The target was the flagellar secretion chaperone FliS from Arsenophonus.

Target sequence: MNSSTVETMYAQVDIESQILNASPYQLVQILYKEALSALKRAVIFVEQNNIQQKNNAISKAIAIIGEGLNGGIDREKGGEIGENMALLYDYMIRELLHASLHNDVDRIQHVIKLLTDSAQTWAQLNDPARKSNEQ

Starting minibinder sequence: MSDDDEREFEEFMRDFFALQLAEVRVRHAPDPRSRARARRELDDLLDALLRKYEGRDPDAVAALRRFARSFDR

The two are predicted to dock like this:
Amino acid sequence: MNSSTVETMYAQVDIESQILNASPYQLVQILYKEALSALKRAVIFVEQNNIQQKNNAISKAIAIIGEGLNGGIDREKGGEIGENMALLYDYMIRELLHASLHNDVDRIQHVIKLLTDSAQTWAQLNDPARKSNEQ
Amino acid sequence: MSDDDEREFEEFMRDFFALQLAEVRVRHAPDPRSRARARRELDDLLDALLRKYEGRDPDAVAALRRFARSFDR
């Protein structure tokens, strides 16, 4: 009885782990969406003068960009794509640190624009490759 | 994803990130002369990339044209 319940829990966790690790491209898409969500909330929190939640939201976005997008995915892609990615993400992090100190919504919005363009392009280019494999 | 498809994806994303870096250089140019130079470099890169991907990858061309529309503001 108890072993069966534990095995069911492990099977459920294993399935979720497989989904999260199924494709490096899908993981990058998730990270873009999470970073964008955090930054859009940060803009709202600045407008509300909610300093603590603004700092939390910006810090979450910085962690996703630096640790998730730059640190975790960059090594798998390697080469020339890694260099331009690292420069762009470093720029974004510096802009967000400045925006956090100065409540600079314009800089947050620019990072949102850059991430939005990257996320849309990343998603768009994956769909054709996947359809190609099906035929 | 085939090896050729993966290589083409990586090639385009490298080019697209370079285009975004060129946009950043325009935004942060310190004076009007430097800004005009950075803008010419951005426009030249965009034109070169459009020619590079025309007839090869319609999704890549669409992404480049979307970028062009968003930057002209």

All structures and binding outcomes described here were predicted by computer, not measured.

Round 1 introduced F9W, A18N, V24M and D59H into the binder, and the variant ranked far worse than the starting design, which remained the baseline. On the binder's first helix, Phe9 had nestled against target Tyr25, Trp122 and Leu125, Ala18 had grazed Asn84, and Val24 had met Tyr91. Asp59, on its third helix, had rested on target Gln124 and Leu125. Larger side chains may have crowded these sites, but the variant could not be placed reliably enough to tell.

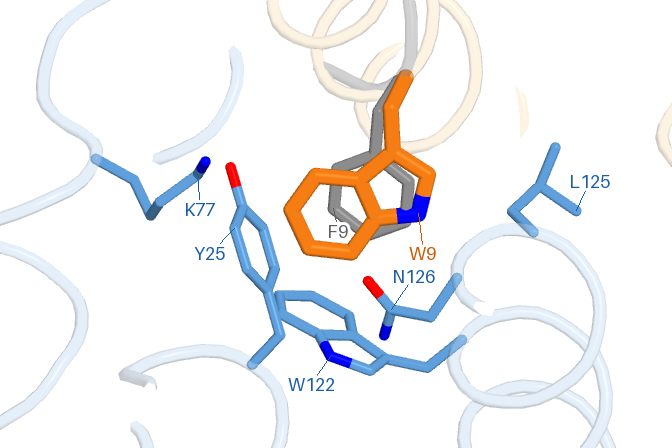
F9W overlaid on the earlier pose, with the old side chain gray, the new one orange, and target Tyr25, Trp122 and Leu125 among the residues in blue. The close-ups each come from a single predicted structure, whose polar contacts are dashed; the text goes by what most predictions agree on, which may be fewer bonds.

In round 2, A62D ranked about the same and was not kept. Alanine and aspartate alike only brushed target Gln124, suggesting that this third-helix position contributed little. Binder Arg66 lost its hydrogen bond to target Gln120 at no evident cost.

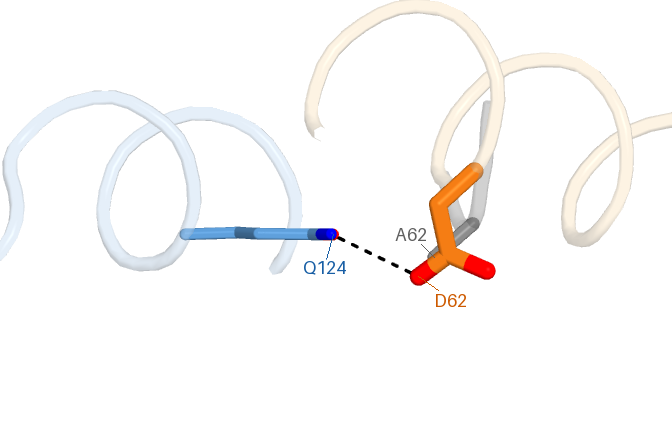
A62D beside target Gln124.

Round 3 paired M1Y with Q20R and ranked far worse. Binder Met1 had been peripheral, whereas Gln20 had lain against target Leu88 and Leu114 while hydrogen bonding to Ser118 and the Leu114 backbone. A longer, charged arginine plausibly fitted this partly nonpolar site poorly, although no dependable complex emerged and neither substitution was tested alone.

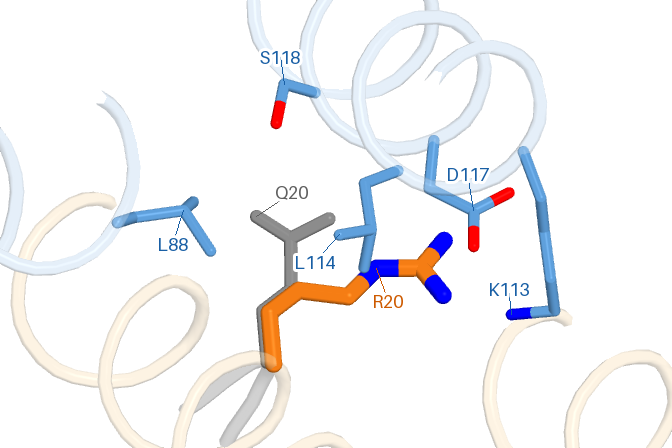
Q20R overlaid on the earlier pose, near target Leu88, Leu114 and Ser118.

With E10Y and H28D, round 4 ranked better and became the baseline. Binder Glu10 had only skirted target Tyr25, Lys77 and Ile81, but Tyr10 settled against Tyr25 and Ile81, probably because its ring offered more nonpolar surface. Farther along the first helix, Asp28 preserved the histidine's packing and hydrogen bond with target Tyr91, despite the nearby negative charge of target Glu95. Binder Val24 also gained contact with target Leu114. The credit belonged to the pair.

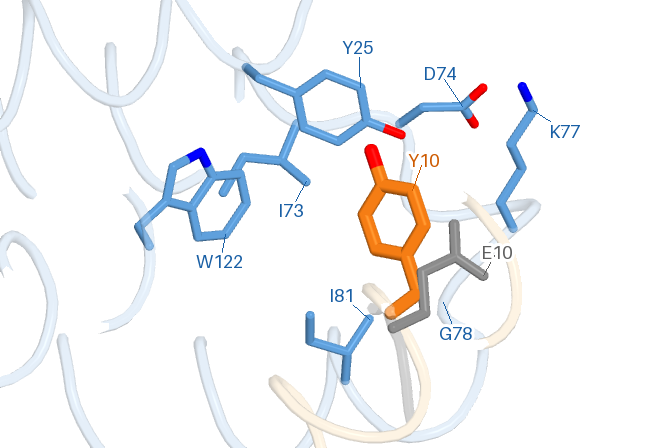
E10Y among target Tyr25, Lys77, Ile81 and Trp122.

The round 5 combination of M13H, R14V, E23K and V24I ranked far worse. In the baseline, binder Met13 had covered target Thr121 and Trp122, Arg14 had leaned on Glu80 and Ile81, and Val24 had touched Tyr91 and Leu114. Binder Glu23 had formed a salt bridge with target Lys113. Reversing that charge and making position 13 polar were both plausible liabilities, but the variant's placement was too uncertain to show new contacts.

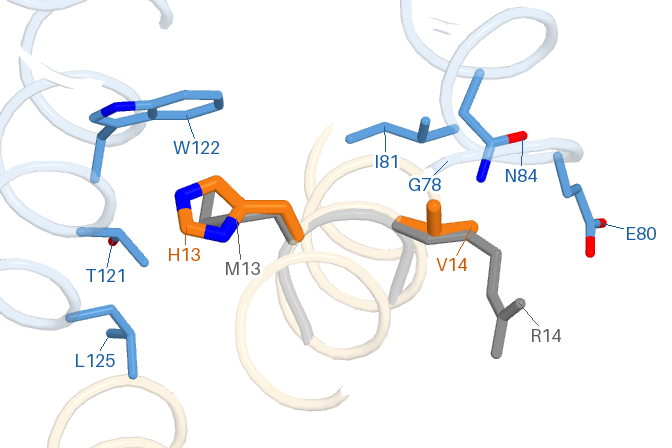
R14V and M13H overlaid on the earlier pose, with target Glu80, Ile81, Thr121 and Trp122.

Round 6 tested E6A and F16H, which together ranked worse. Binder Ala6 gave up the glutamate's hydrogen bond to target Tyr25. Binder Phe16 had spanned target Asp117 and Thr121, while His16 retained only Thr121, adding a hydrogen bond to it. That bond and a new contact between binder Met13 and target Leu125 apparently did not repay the losses.

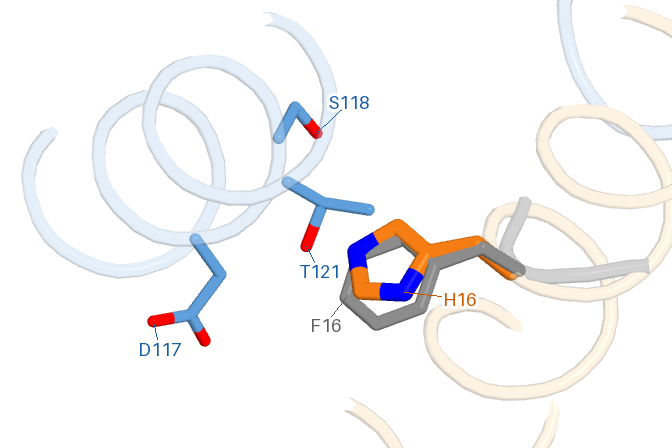
F16H beside target Asp117, Ser118 and Thr121.

M1Y, F16L, A18M and D59G followed in round 7 and ranked far worse, leaving no trustworthy arrangement of the two chains. Binder Met1 had touched target Lys131, and Ala18 had scarcely reached Asn84. The other substitutions removed the binder's Phe16 ring from target Asp117 and Thr121, and the Asp59 carboxylate that by then paired with target Arg130. Glycine could also have loosened the third helix, but the causes could not be separated.

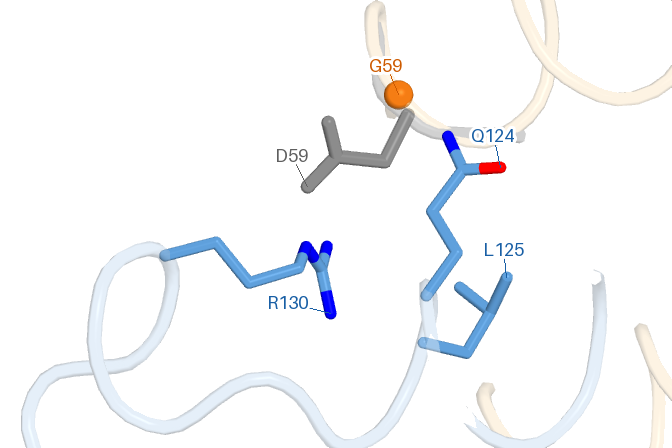
D59G overlaid on the earlier pose, near target Gln124, Leu125 and Arg130.

In round 8, the single substitution R27H ranked better and joined E10Y and H28D in the baseline. Late in the binder's first helix, Arg27 had both lain against and hydrogen bonded to target His110, whereas His27 kept only the packing. The contacts alone did not explain the gain. A compact, mostly neutral ring may have suited the target histidine better than a flexible cation.

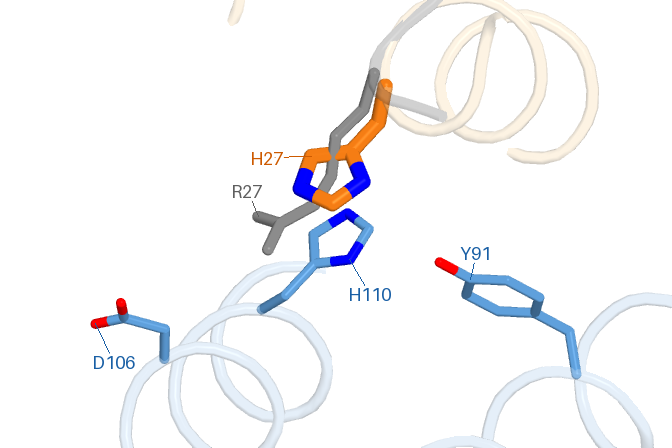
R27H with target Tyr91, Asp106 and His110.

Round 9 brought F9V, R14Q, V24R and D28A, and the design ranked far worse. Binder Val9 still reached target Leu125 and Asn126 but lost the phenylalanine's aromatic partners, Tyr25 and Trp122. Binder Arg24 kept target Tyr91 but lost Leu114, Ala28 let go of Tyr91, and His27 parted from His110. Binder Gln14 gained hydrogen bonds to the target backbone at Ile81 and Asn84, yet losses toward both ends of the helix seem to have outweighed them.

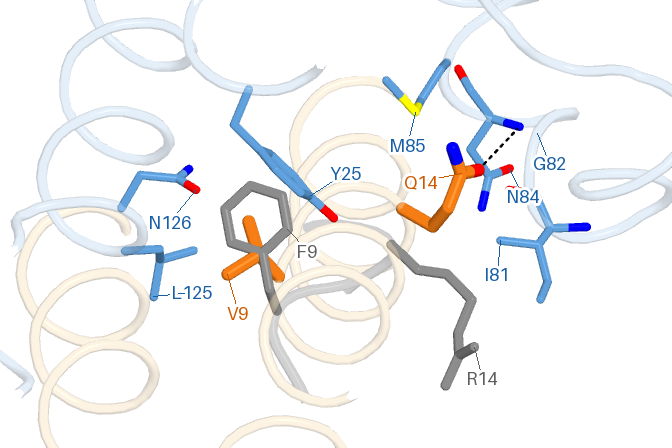
R14Q and F9V with target Tyr25, Ile81, Asn84 and Leu125.

A variant carrying E6Y, Y10E, M13R and Q20G ranked far worse in round 10, and its position on the target was unresolved. Binder Glu6 had been marginal, but Tyr10 and Met13 had both met target Ile81, with Met13 also covering Thr121 and Trp122. Charged replacements probably suited that largely nonpolar surface badly. Glycine at binder position 20 also removed the amide that had bonded to target Leu114 and Ser118.

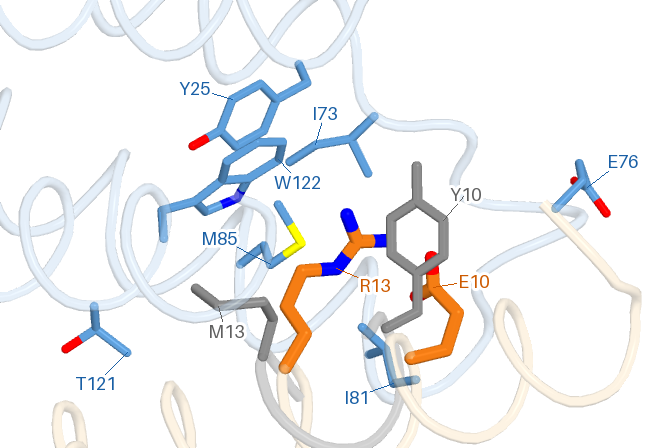
M13R and Y10E with target Tyr25, Ile81, Thr121 and Trp122.

Round 11 combined D5L, Y10I, F16N and F17I and ranked far worse. The binder shifted, its residue 10 trading target Ile81 for Thr5 and its Phe9 leaving Tyr25 and Asn126. Binder Asn16 offered a hydrogen bond to target Thr121 in place of ring packing, while Ile17 kept Asn84 and Met85 but lost Ile81 and Leu88. Position 5 stayed out of steady contact. Removing three aromatic rings together may have unseated the helix, despite a new salt bridge from binder Asp28 to target Arg94.

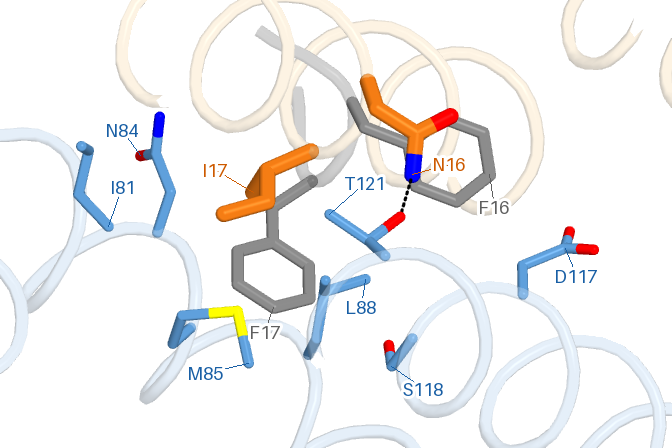
F17I and F16N with target Ile81, Asn84, Met85, Leu88 and Thr121.

D5V and A63K, the substitutions of round 12, ranked far worse. Binder position 5 made no lasting contact before or after. On the third helix, Ala63 had lightly touched target Thr121 and Gln124, and Lys63 pressed against Gln124. Meanwhile binder Phe9 lost target Asn126, and Phe12 lost Leu125. The long lysine may have disturbed neighbouring packing, though these modest changes did not fully explain so large a decline.

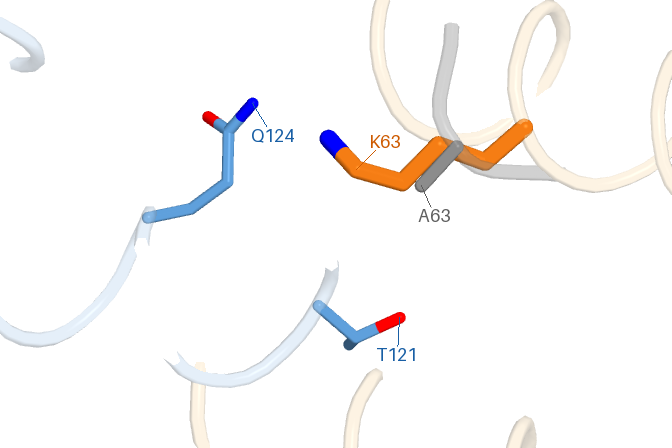
A63K beside target Thr121 and Gln124.

In round 13, R14I, F16N, E23L and R66L ranked far worse and yielded no credible bound structure. Binder Arg14 and Phe16 had supplied packing around target Ile81 and Thr121, respectively. The two leucines could reproduce neither the salt bridge from binder Glu23 to target Lys113 nor the hydrogen bonds from binder Arg66 to target Gln120 and Gln124. Any of these changes could have contributed.

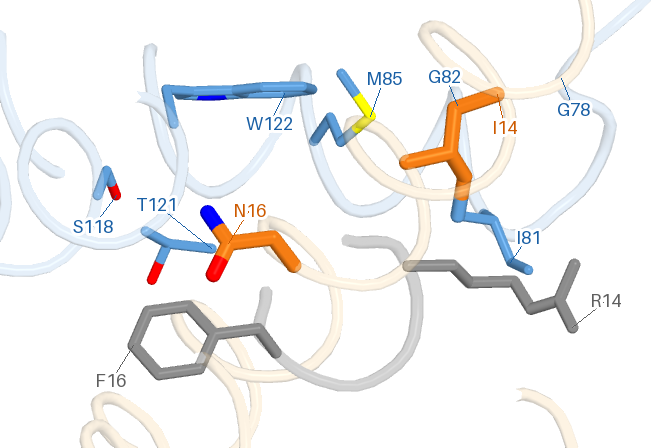
R14I and F16N with target Ile81, Met85, Thr121 and Trp122.

Round 14 made only V24A, which ranked worse. The binder's valine had bridged target Tyr91 and Leu114, but alanine reached only Tyr91. Far along the chain, binder Met1 and Phe9 also lost touch with target Tyr25. The valine's branched side chain appeared to fill a nonpolar gap that a lone methyl group could not.

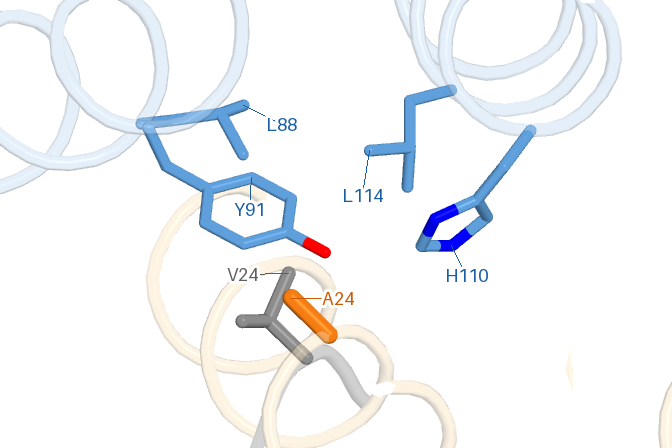
V24A among target Leu88, Tyr91, His110 and Leu114.

After D59S in round 15, the design ranked level with the baseline, and the aspartate was retained. Binder Asp59 had made a salt bridge with target Arg130, along with packing and a backbone hydrogen bond at Gln124. Ser59 merely skimmed target Gln124 and Leu125. The salt bridge thus seemed dispensable, perhaps because water competes well for exposed charges.

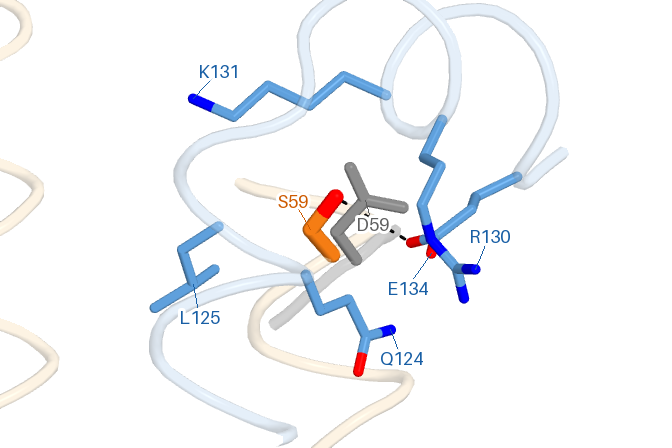
D59S near target Gln124, Leu125 and Arg130.

Round 16, with M1D and R14W, ranked worse. Binder Asp1 lost the methionine's contact with target Tyr25. Binder Trp14 exchanged target Glu80 for Gly82 while keeping Ile81 and the backbone hydrogen bond to Asn84. Elsewhere, binder Phe17 lost target Ile81, Asp59 lost Arg130, Phe9 traded Asn126 for Pro128, and Glu6 gained Lys77. The bulky indole may have forced a less favourable fit.

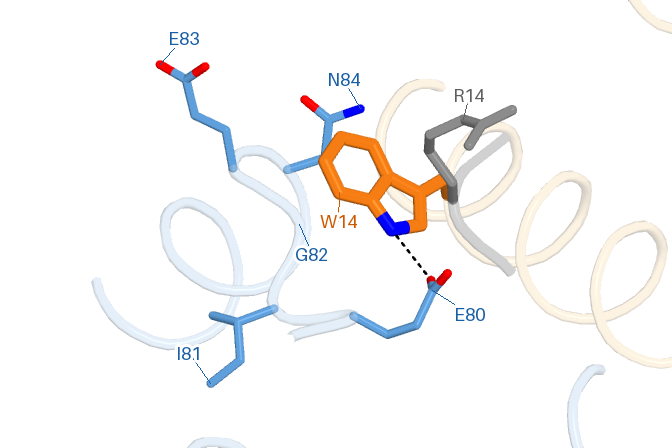
R14W beside target Glu80, Ile81, Gly82 and Asn84.

Y10R, F12L, D57N and A60L ranked far worse in round 17. Binder Tyr10 had rested on target Ile81, and Phe12 on Thr121 and Leu125. The binder's loop residue Asp57 and third-helix Ala60 had only grazed that same leucine. Loss of the two rings was a reasonable suspect, but there was no reliable model of the complex to check it against.

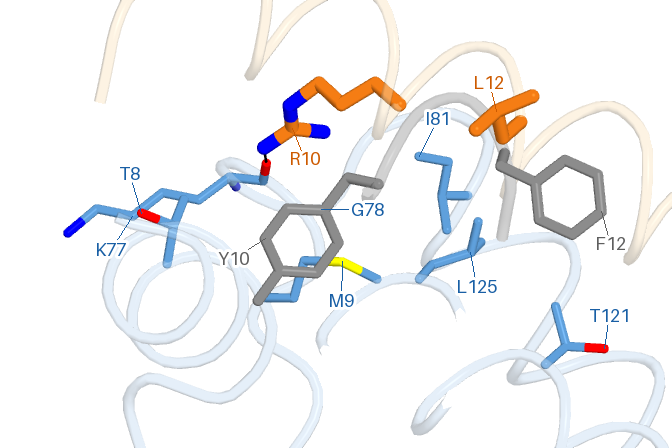
Y10R and F12L with target Lys77, Ile81, Thr121 and Leu125.

Round 18 introduced M1G, R14S, F17A and A63V; the variant ranked better, and all four were kept. Binder Ser14 lost target Glu80 but stayed against Ile81, adding hydrogen bonds to the Ile81 backbone and to Asn84. Binder Ala17 retained target Asn84 and Met85 while releasing Ile81 and Leu88, and binder Met13 now reached Met85. Binder Val63 turned glancing contacts with target Thr121 and Gln124 into packing. Binder positions 1 and 9 lost target Tyr25, and Ser70 lost its hydrogen bond to Lys113. Smaller residues at 14 and 17 may have let the first helix sit closer while valine filled a gap, but no substitution was isolated.

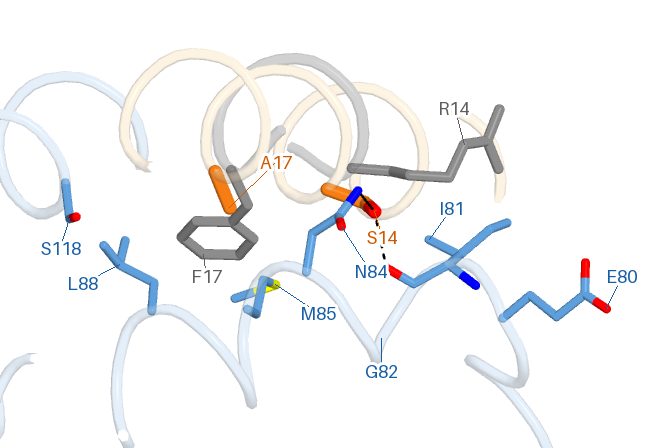
F17A and R14S with target Ile81, Asn84, Met85 and Leu88.

This design was the best overall, carrying M1G, E10Y, R14S, F17A, R27H, H28D and A63V. It ranked far better than the start, and its interface was predicted with confidence.

Final sequence: GSDDDEREFYEFMSDFAALQLAEVRVHDAPDPRSRARARRELDDLLDALLRKYEGRDPDAVAVLRRFARSFDR

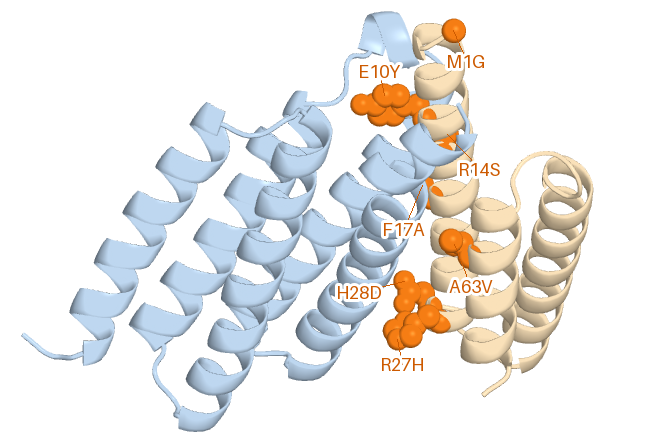
The whole final complex, with the target pale blue, the binder pale orange and the side chains that differ from the start as orange spheres.

Against FliS, the predictions favoured a binder whose first helix carried most of the interface. Aromatic side chains at binder positions 9, 10, 12 and 16, together with Met13, covered the target surface around Thr121, Trp122 and Leu125. Facing target Ile81, Asn84 and Met85, the best design used a small hydrogen-bonding residue at 14 and alanine at 17, both adopted alongside a compact hydrophobic residue at 63 against target Thr121 and Gln124.

Farther along, the favoured binder kept a neutral amide at 20 for target Ser118 and the Leu114 backbone, leucine at 21 for Leu87 and Leu88, an acid at 23 for Lys113, and valine at 24 for Tyr91 and Leu114. Binder His27 met target His110, and Asp28 hydrogen bonded to target Tyr91. Single substitutions supported Val24 and His27 most directly, while serine at 59 and aspartate at 62 made little difference.

The predictions argued against shrinking Val24 to alanine. With less certainty, because the substitutions came in groups, they also disfavoured replacing the aromatic rings at 9, 10, 12 and 16, making position 13 polar, removing Gln20 or Glu23, and placing tryptophan at 14 or lysine at 63. New hydrogen bonds and salt bridges seldom made up for lost nonpolar packing.